The surface that this minibinder covers on bacterial IMP dehydrogenase is mostly helical, a patch of nonpolar side chains bordered by charged and polar ones. The 79-residue binder lays a five-stranded sheet across it.

Target sequence: MRIAEILRNKGSGVCTVPPETPICELLGDFARYNIGAMVVVENDAVVGIITERDVVRSLNHRGPSILADTARNLMTTEVATCLPSDTVHSLAETMTDRRVRHLPVVEDGRLVGIVSIGDIVKSRLDELQDERDQLASYIHRG

Starting binder: GVLERATVIFERSGTRVIYVPLEEEGYSRMLIIIKYKDDDSANVILVRIPEDDDDDIEIRRYNMDTSDVDEIIAWAESQ

Predicted structure:
């Protein structure tokens, strides 16, 4: 299975924010869109990634004052990415090696999506359900 | 008492963060992050913070059909 197939099934939309975005607004976006990560974009370039886990960890360690800070102050600037042509296996290895749960998907220098560990798991569960339903239909005819 | 366990630690621009100490095994506290919406509903992030710093923080996201903070806290404590 390729990353392009996951994007086709989940949708290729990705939430982006400018670096000046207040962190308290990001918390609303995480919940509203049911997402764990957003890509930080400045002048049409990816400058970072910010995750719900990073915000929550900072809130726990540094206290609620961080909620008035901006995405730039908390974002990860060394952003690992992947290609639509990458395999699920290779992506899972990258996530493990880099200790990340989300990877932006870039094609021809353009951000085309984002994939999470949860997306991989959901895609595999959907495949197993489809296989079970096909087997059940076949048995029912026989 | 139990009612004094929940403390608002941040409130700005329709966002509220509530701290709840937990007596539950494996977790030391809960954060309830509430983003109020204009239609009497809220987006809620429920965070359980483990006693052991090496364990994973548990994060769950919900869309709630209420903006009543007492209802949201009661619901969160029952989870």
């Amino acid at each position: 299975m390729r990353i392009a197939e996951i994007l086709r099934n989940k949708g290729s939309g990705v939430c982006t924010v400018p670096p000046e975005t207040p962190i308290c607004e990001l918390l609303g976006d995480f919940a509203r869109y049911n997402i764990g990560a957003m890509v930080v974009v400045e002048n049409d370039a990816v400058v970072g990634i910010i995750t719900e886990r990073d915000v929550v960890r900072s809130l726990n360690h540094r206290g609620p004052s961080i909620l008035a800070d901006t995405a730039r102050n908390l974002m990860t600037t060394e952003v690992a990415t992947c290609l639509p042509s990458d395999t699920v296996h290779s992506l899972a290895e990258t996530m493990t090696d880099r200790r990340v749960r989300h990877l932006p998907v870039v094609e021809d220098g353009r951000l085309v999506g984002i994939v999470s560990i949860g997306d991989i798991v959901k895609s595999r569960l959907d495949e197993l359900q489809d296989e079970r339903d096909q087997l059940a239909s076949y048995i029912h005819r026989g | 008492g139990v009612l004094e366990r929940a403390t608002v630690i941040f409130e700005r621009s329709g966002t509220r963060v509530i701290y709840v100490p937990l007596e539950e095994e494996g977790y030391s506290r809960m954060l309830i992050i509430i983003k109020y919406k204009d239609d009497d509903s809220a987006n809620v992030i429920l965070v359980r913070i483990p006693e052991d710093d090496d364990d994973d923080i548990e994060i769950r996201r919900y869309n709630m059909d209420t903006s009543d903070v007492d209802e949201i806290i009661a619901w969160a404590e029952s989870q």

Every gain, loss and tie described here, like every structure, is estimated by computation rather than measured.

At the start, the binder's first two strands cover the target's C24, P64 and L67, while its third and fourth lie over the target's L27, A31, V56 and L59. On the fifth strand, I59 rests against the target's E52, R53 and V56, and R61 forms a salt bridge with that same E52. Each trial makes a mutation in the incumbent, the best binder so far, and is compared with it.

What does K35N do on the binder's third strand? The prediction is about level with the incumbent. The lysine lies against the target's G28, and the shorter, uncharged asparagine does too, so this contact appears to need neither the charge nor the full length of lysine. The incumbent keeps K35.

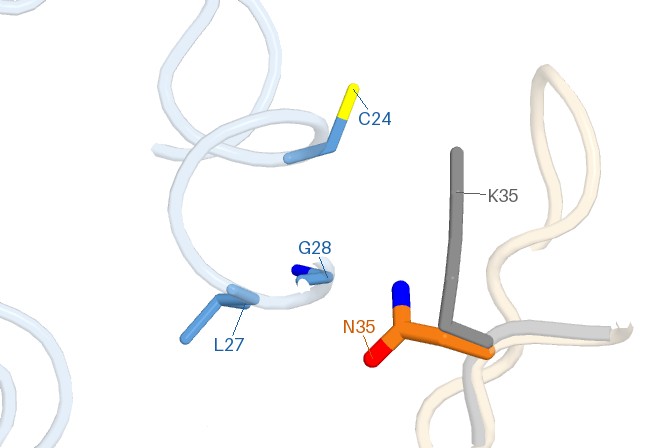
K35N beside the target's C24, L27 and G28, with the old side chain in gray, the new one in orange and target residues in blue. Each close-up shows one of several predicted models, with close polar atoms joined by dashes; only those that persist from model to model count as bonds in the text.

How does the binder fare with N63D, on the fifth strand? Predicted binding is essentially unchanged. The asparagine only grazes the target's A31, and the aspartate finds no lasting partner. Elsewhere, binder residues F10, T15 and I45 lose touch with the target's P64, C24 and L27, respectively, at no evident cost. Position 63 seems peripheral enough to accept a charge, but the mutation is not kept.

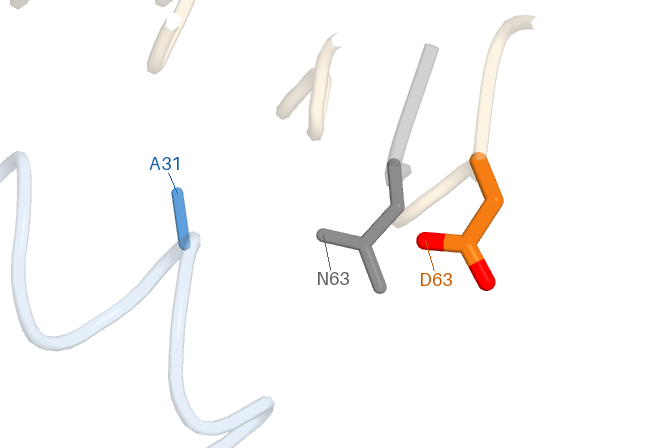
N63D shown with the target's A31.

What follows from I33V, which removes one carbon from a third-strand side chain? The variant is predicted to bind more weakly. The isoleucine meets the target's L27, whereas with valine the binder cannot be placed reliably on the target. Nonpolar side chains must sit close together to pack well, and valine may fall short.

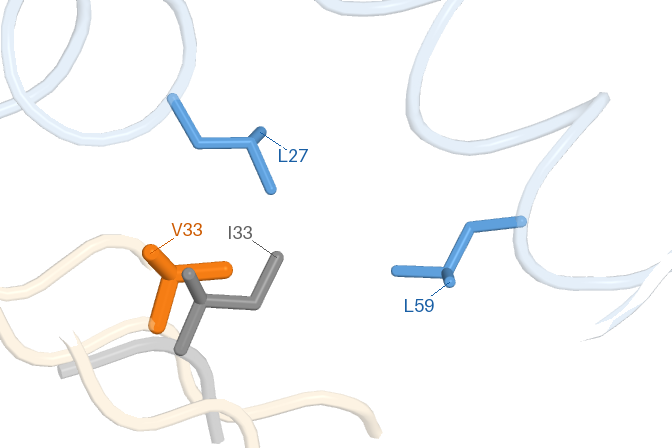
I33V shown with the target's L27 and L59.

Where does I59L leave the design? It comes out roughly even in the prediction. On the fifth strand, isoleucine touches the target's E52, R53 and V56. Leucine holds on to E52 and R53 but lets go of V56, and the binder's I45 parts from the target's L27. A nonpolar side chain of equal volume and different branching seems an adequate substitute, though with nothing gained, I59 stays.

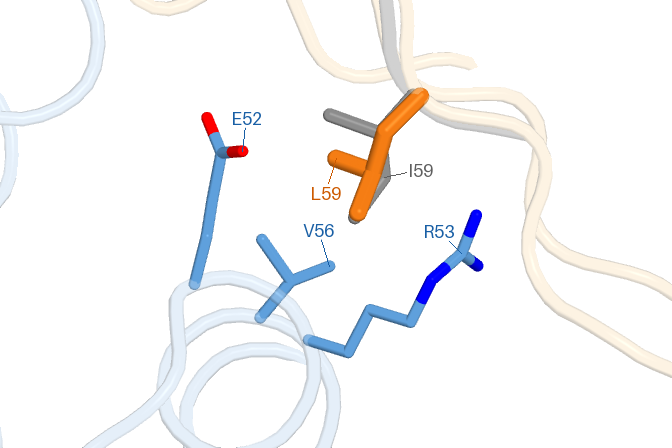
I59L shown with the target's E52, R53 and V56.

What about I57V, in the loop leading into the fifth strand? This trial makes little difference to predicted binding, and the incumbent stands. Both residues make a backbone hydrogen bond to the target's R53 and touch its V56, and valine also leans on R53. The binder's F10 and I45 slip off the target's P64 and L27, respectively. A bond made through the backbone can survive a change of side chain, which may explain the tolerance.

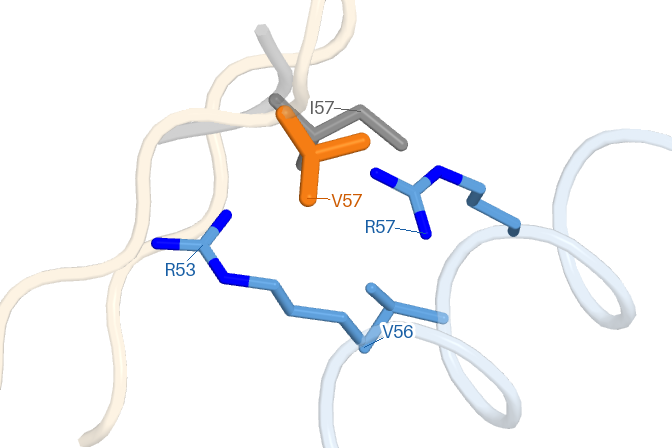
I57V shown with the target's R53, V56 and R57.

How does the second strand respond to T15E? The design falls far behind in the prediction. The small threonine sits against the target's C24, and the glutamate variant has no dependable modelled arrangement. A likely reason is that a longer, charged side chain, which prefers to stay in water, fits poorly against this largely nonpolar spot.

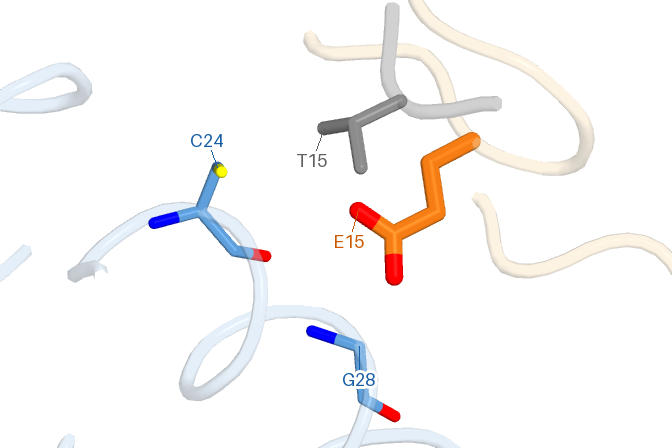
T15E shown with the target's C24 and G28.

What happens when I59N puts an amide on the fifth strand? Weaker binding is predicted. The isoleucine's contacts with the target's E52, R53 and V56 give way to a complex too uncertain to interpret. Although glutamate and arginine have charged tips, their stems are hydrocarbon, and polar asparagine probably covers those stems less well than isoleucine or leucine does.

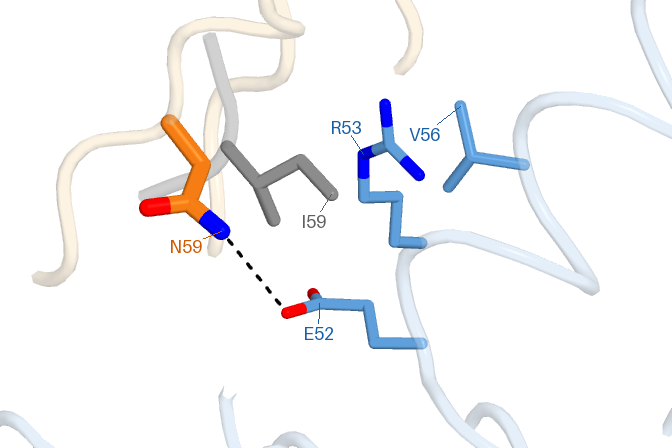
I59N shown with the target's E52, R53 and V56.

And what does I59W do at the same position? It is predicted to bind much more weakly. No trustworthy placement emerges to show what becomes of the contacts with the target's E52, R53 and V56. Tryptophan offers plenty of nonpolar surface, so its bulk is the more plausible problem in a space that suits isoleucine.

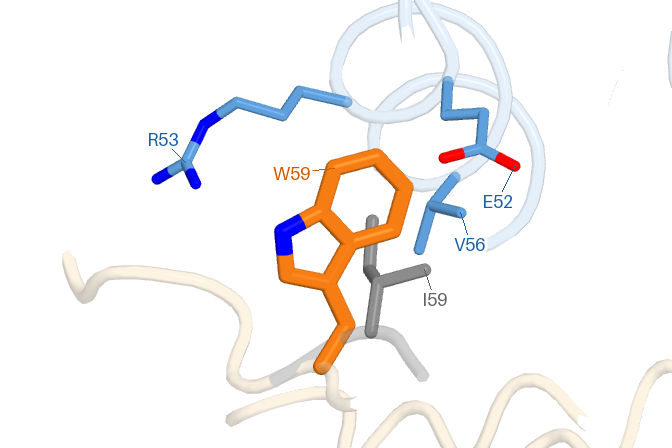
I59W shown with the target's E52, R53 and V56.

How does N43M, on the fourth strand, compare with the incumbent? It comes out behind in the prediction. Asparagine touches the target's A31 and R32, while methionine retains only A31. The binder's I45 also stops packing against the target's E52, and its R61 against the target's I35. The flexible methionine appears to loosen the neighboring interface without adding anything in return.

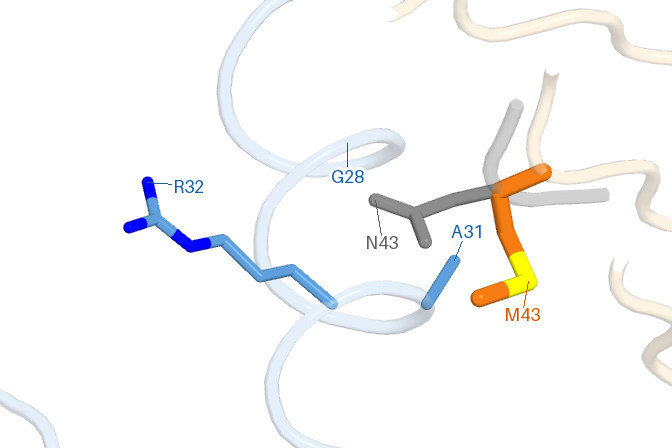
N43M shown with the target's G28, A31 and R32.

What is the effect of I59R, which brings a positive charge to the fifth strand? Predicted binding drops sharply. Isoleucine's neighbors include the target's E52, a possible salt-bridge partner, but the arginine variant settles into no reliable position. The target's like-charged R53 and nonpolar V56 are there as well, and both are probably poor company for a long, charged side chain.

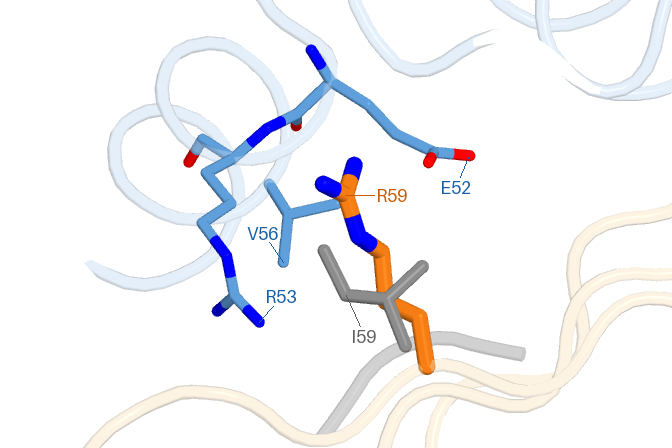
I59R, with the variant laid onto the earlier design's pose, beside the target's E52, R53 and V56.

Back on the third strand, what comes of I33F? The prediction puts it behind the incumbent. Isoleucine packs against the target's L27, and with phenylalanine the binder's placement becomes uncertain. Since the smaller valine also loses ground, this position seems to call for a particular size and shape as well as nonpolar character.

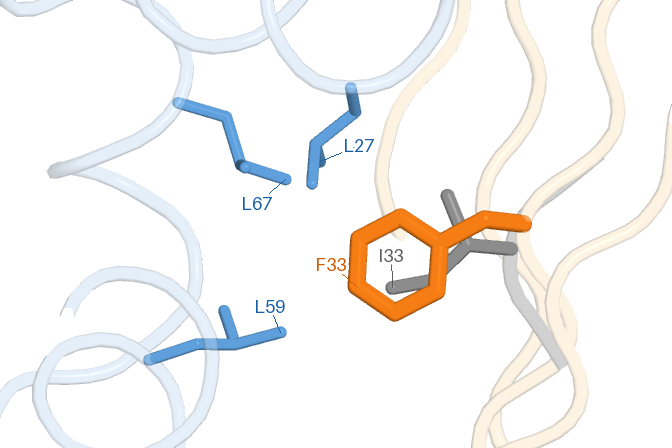
I33F shown with the target's L27, L59 and L67.

What does I9V do on the first strand? It comes out ahead in the prediction and becomes the incumbent. Valine touches the target's P64, just as isoleucine does, and the differences lie elsewhere. The binder's Y19 gains a hydrogen bond to the backbone of the target's L59, and its I45 trades the target's L27 for F30. Binder residues F10 and T15 lose the target's P64 and C24, respectively. The smaller side chain may let the sheet settle differently, but its own contact does not explain the gain.

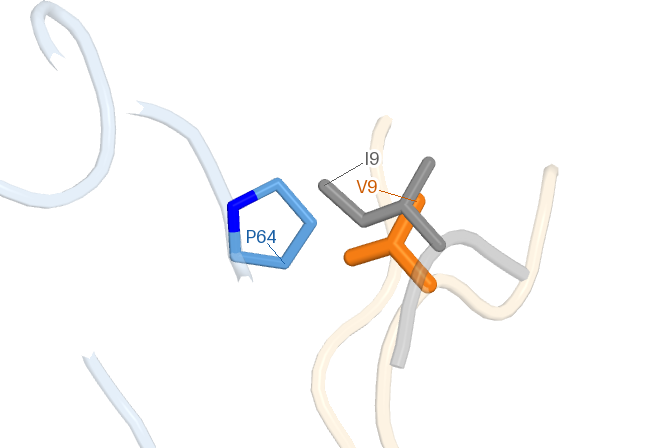
I9V shown with the target's P64.

With V9 now in the binder, how does I59W fare? Once again it lands far behind in the prediction. In this incumbent, isoleucine rests on the target's E52 and R53, and tryptophan leaves the binder without a credible docking position. The same result on both backgrounds supports the idea that the large ring does not fit.

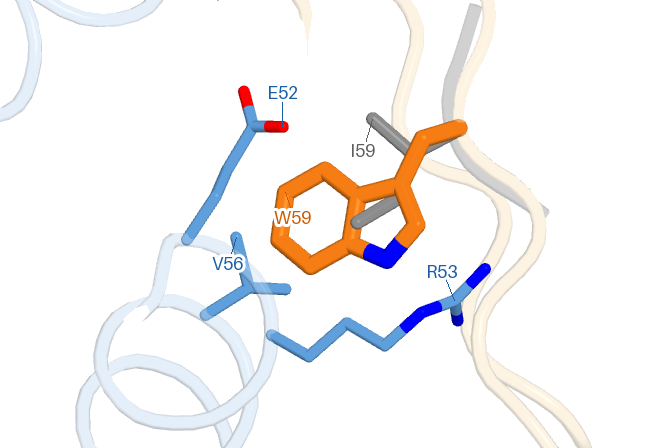
I59W, with the variant laid onto the earlier design's pose, beside the target's E52, R53 and V56.

What if I59V makes that side chain smaller instead? This variant, too, is predicted to bind far more weakly. Valine shares isoleucine's branching near the backbone, yet no reliable complex is modelled, perhaps because it cannot reach far enough toward the target's E52 and R53. Of the replacements tried here, only leucine, with the same volume and nonpolar character, holds level.

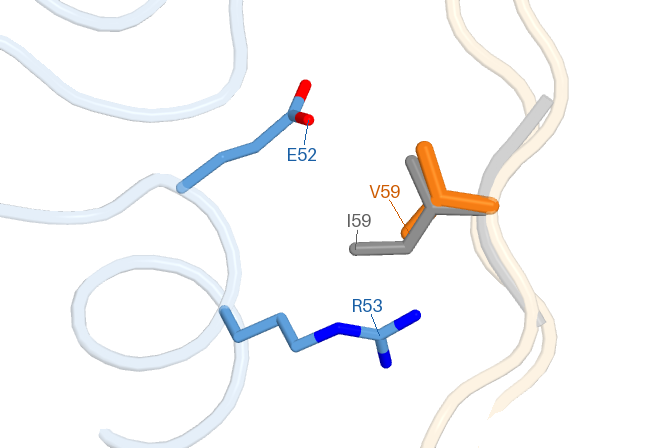
I59V, with the variant laid onto the earlier design's pose, beside the target's E52 and R53.

How does K35Q play out on the third strand? It is predicted to bind more weakly than the incumbent. Glutamine keeps the lysine's contact with the target's G28 and adds one with its R32, so the contacts do not account for the decline. Loss of charge alone is a doubtful explanation, since K35N is level on the starting binder, although the backgrounds differ. An added contact need not mean a better design.

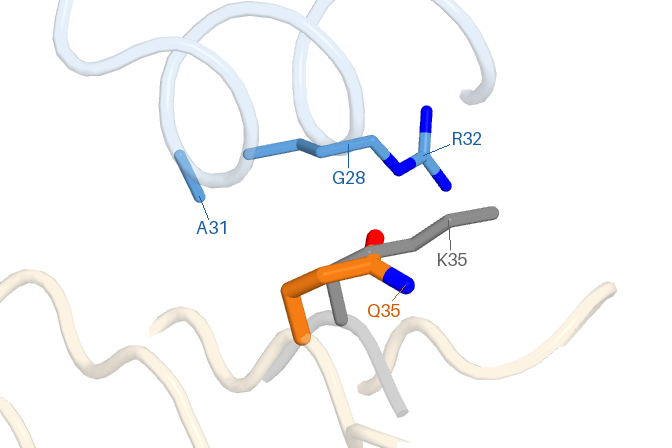
K35Q shown with the target's G28, A31 and R32.

What happens when N43F puts an aromatic ring on the fourth strand? The design is predicted to bind far more tightly, and it becomes the incumbent, carrying I9V with it. Phenylalanine touches the target's A31 and R32, as asparagine does, but the binder shifts on the target. Binder residues V8, F10 and R12 gain contacts with the target's P64, A68 and P22, respectively. Meanwhile the binder's V9 leaves the target's P64, and the target's L59 loses both its hydrogen bond from binder Y19 and its packing with binder L31.

A flat, rigid ring can cover an alanine and the stem of an arginine, which may be why it helps where methionine, tried before I9V, does not. How much of the gain is local and how much comes from the shift cannot be separated.

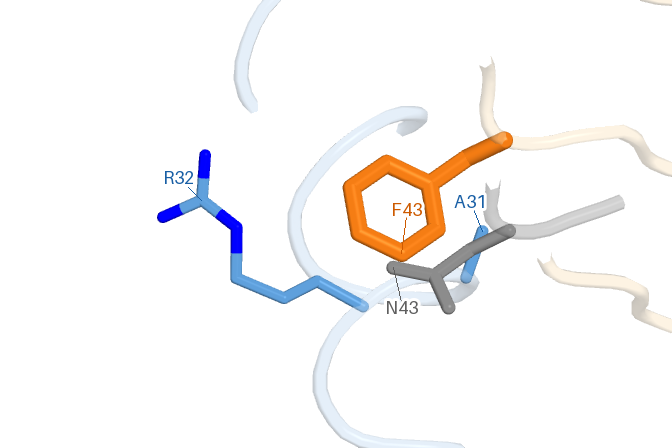
N43F shown with the target's A31 and R32.

What does R61A do on the fifth strand? It comes out far behind in the prediction. In the incumbent, arginine forms a salt bridge with the target's E52, hydrogen bonds to the target's N34 and the backbone of its I35, and packs against both of those loop residues. Alanine merely brushes the target's G28 and A31. The binder shifts as well: its V9 meets the target's P64 and L67 and its I32 meets L67, while its V8, R12 and V17 leave the target's P64, P22 and L67, respectively. The arginine's polar network probably anchors this edge of the sheet, a job that a methyl group cannot do.

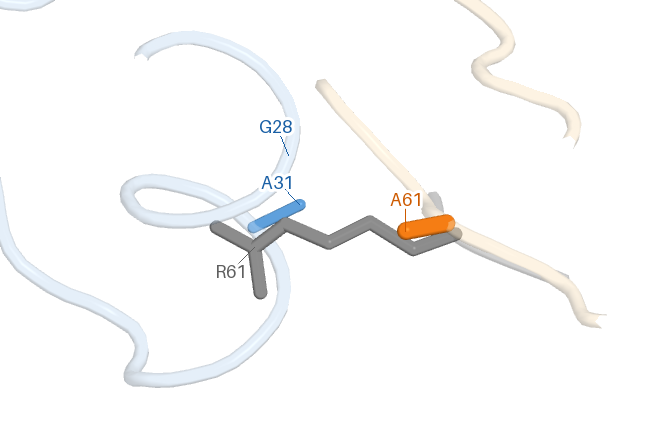
R61A, with the old binder laid onto the new pose, beside the target's G28 and A31.

The best design overall is I9V+N43F, which comes out far ahead of the starting binder in the prediction and has a confidently modelled interface.

Final binder: GVLERATVVFERSGTRVIYVPLEEEGYSRMLIIIKYKDDDSAFVILVRIPEDDDDDIEIRRYNMDTSDVDEIIAWAESQ

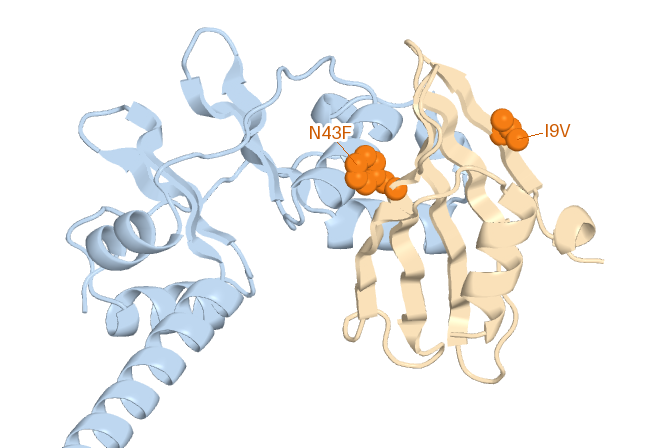
The whole final complex, with the target in pale blue, the binder in pale orange and the side chains changed by I9V+N43F as orange spheres.

Against this target, the predictions favor a sheet with a closely fitted nonpolar face. In the final model, the binder's F10 and V17 cover the target's C24 and L67, its V8 and Y19 meet the target's P64, and its I45 and V47 lie over the target's L27, A31 and V56. The third strand now engages through binder residues S28, M30, I32, I34 and Y36, so the preferences for isoleucine at 33 and lysine over glutamine at 35 belong to the earlier arrangement and may not transfer. The same caution applies to valine at binder position 9 and threonine at 15.

The clearest predicted preferences are for phenylalanine at binder position 43, over the target's A31 and R32, for isoleucine or leucine at position 59, against the target's E52 and R53, and for arginine at position 61, bonded to the target's N34, I35 and E52. Alongside these, the binder's acidic loop makes polar contacts with the target's R53, R57 and H61. The predictions argue against a smaller, bulkier, polar or charged side chain at binder position 59, glutamate at 15, methionine at 43, a change of size at 33, and trimming away the arginine at 61.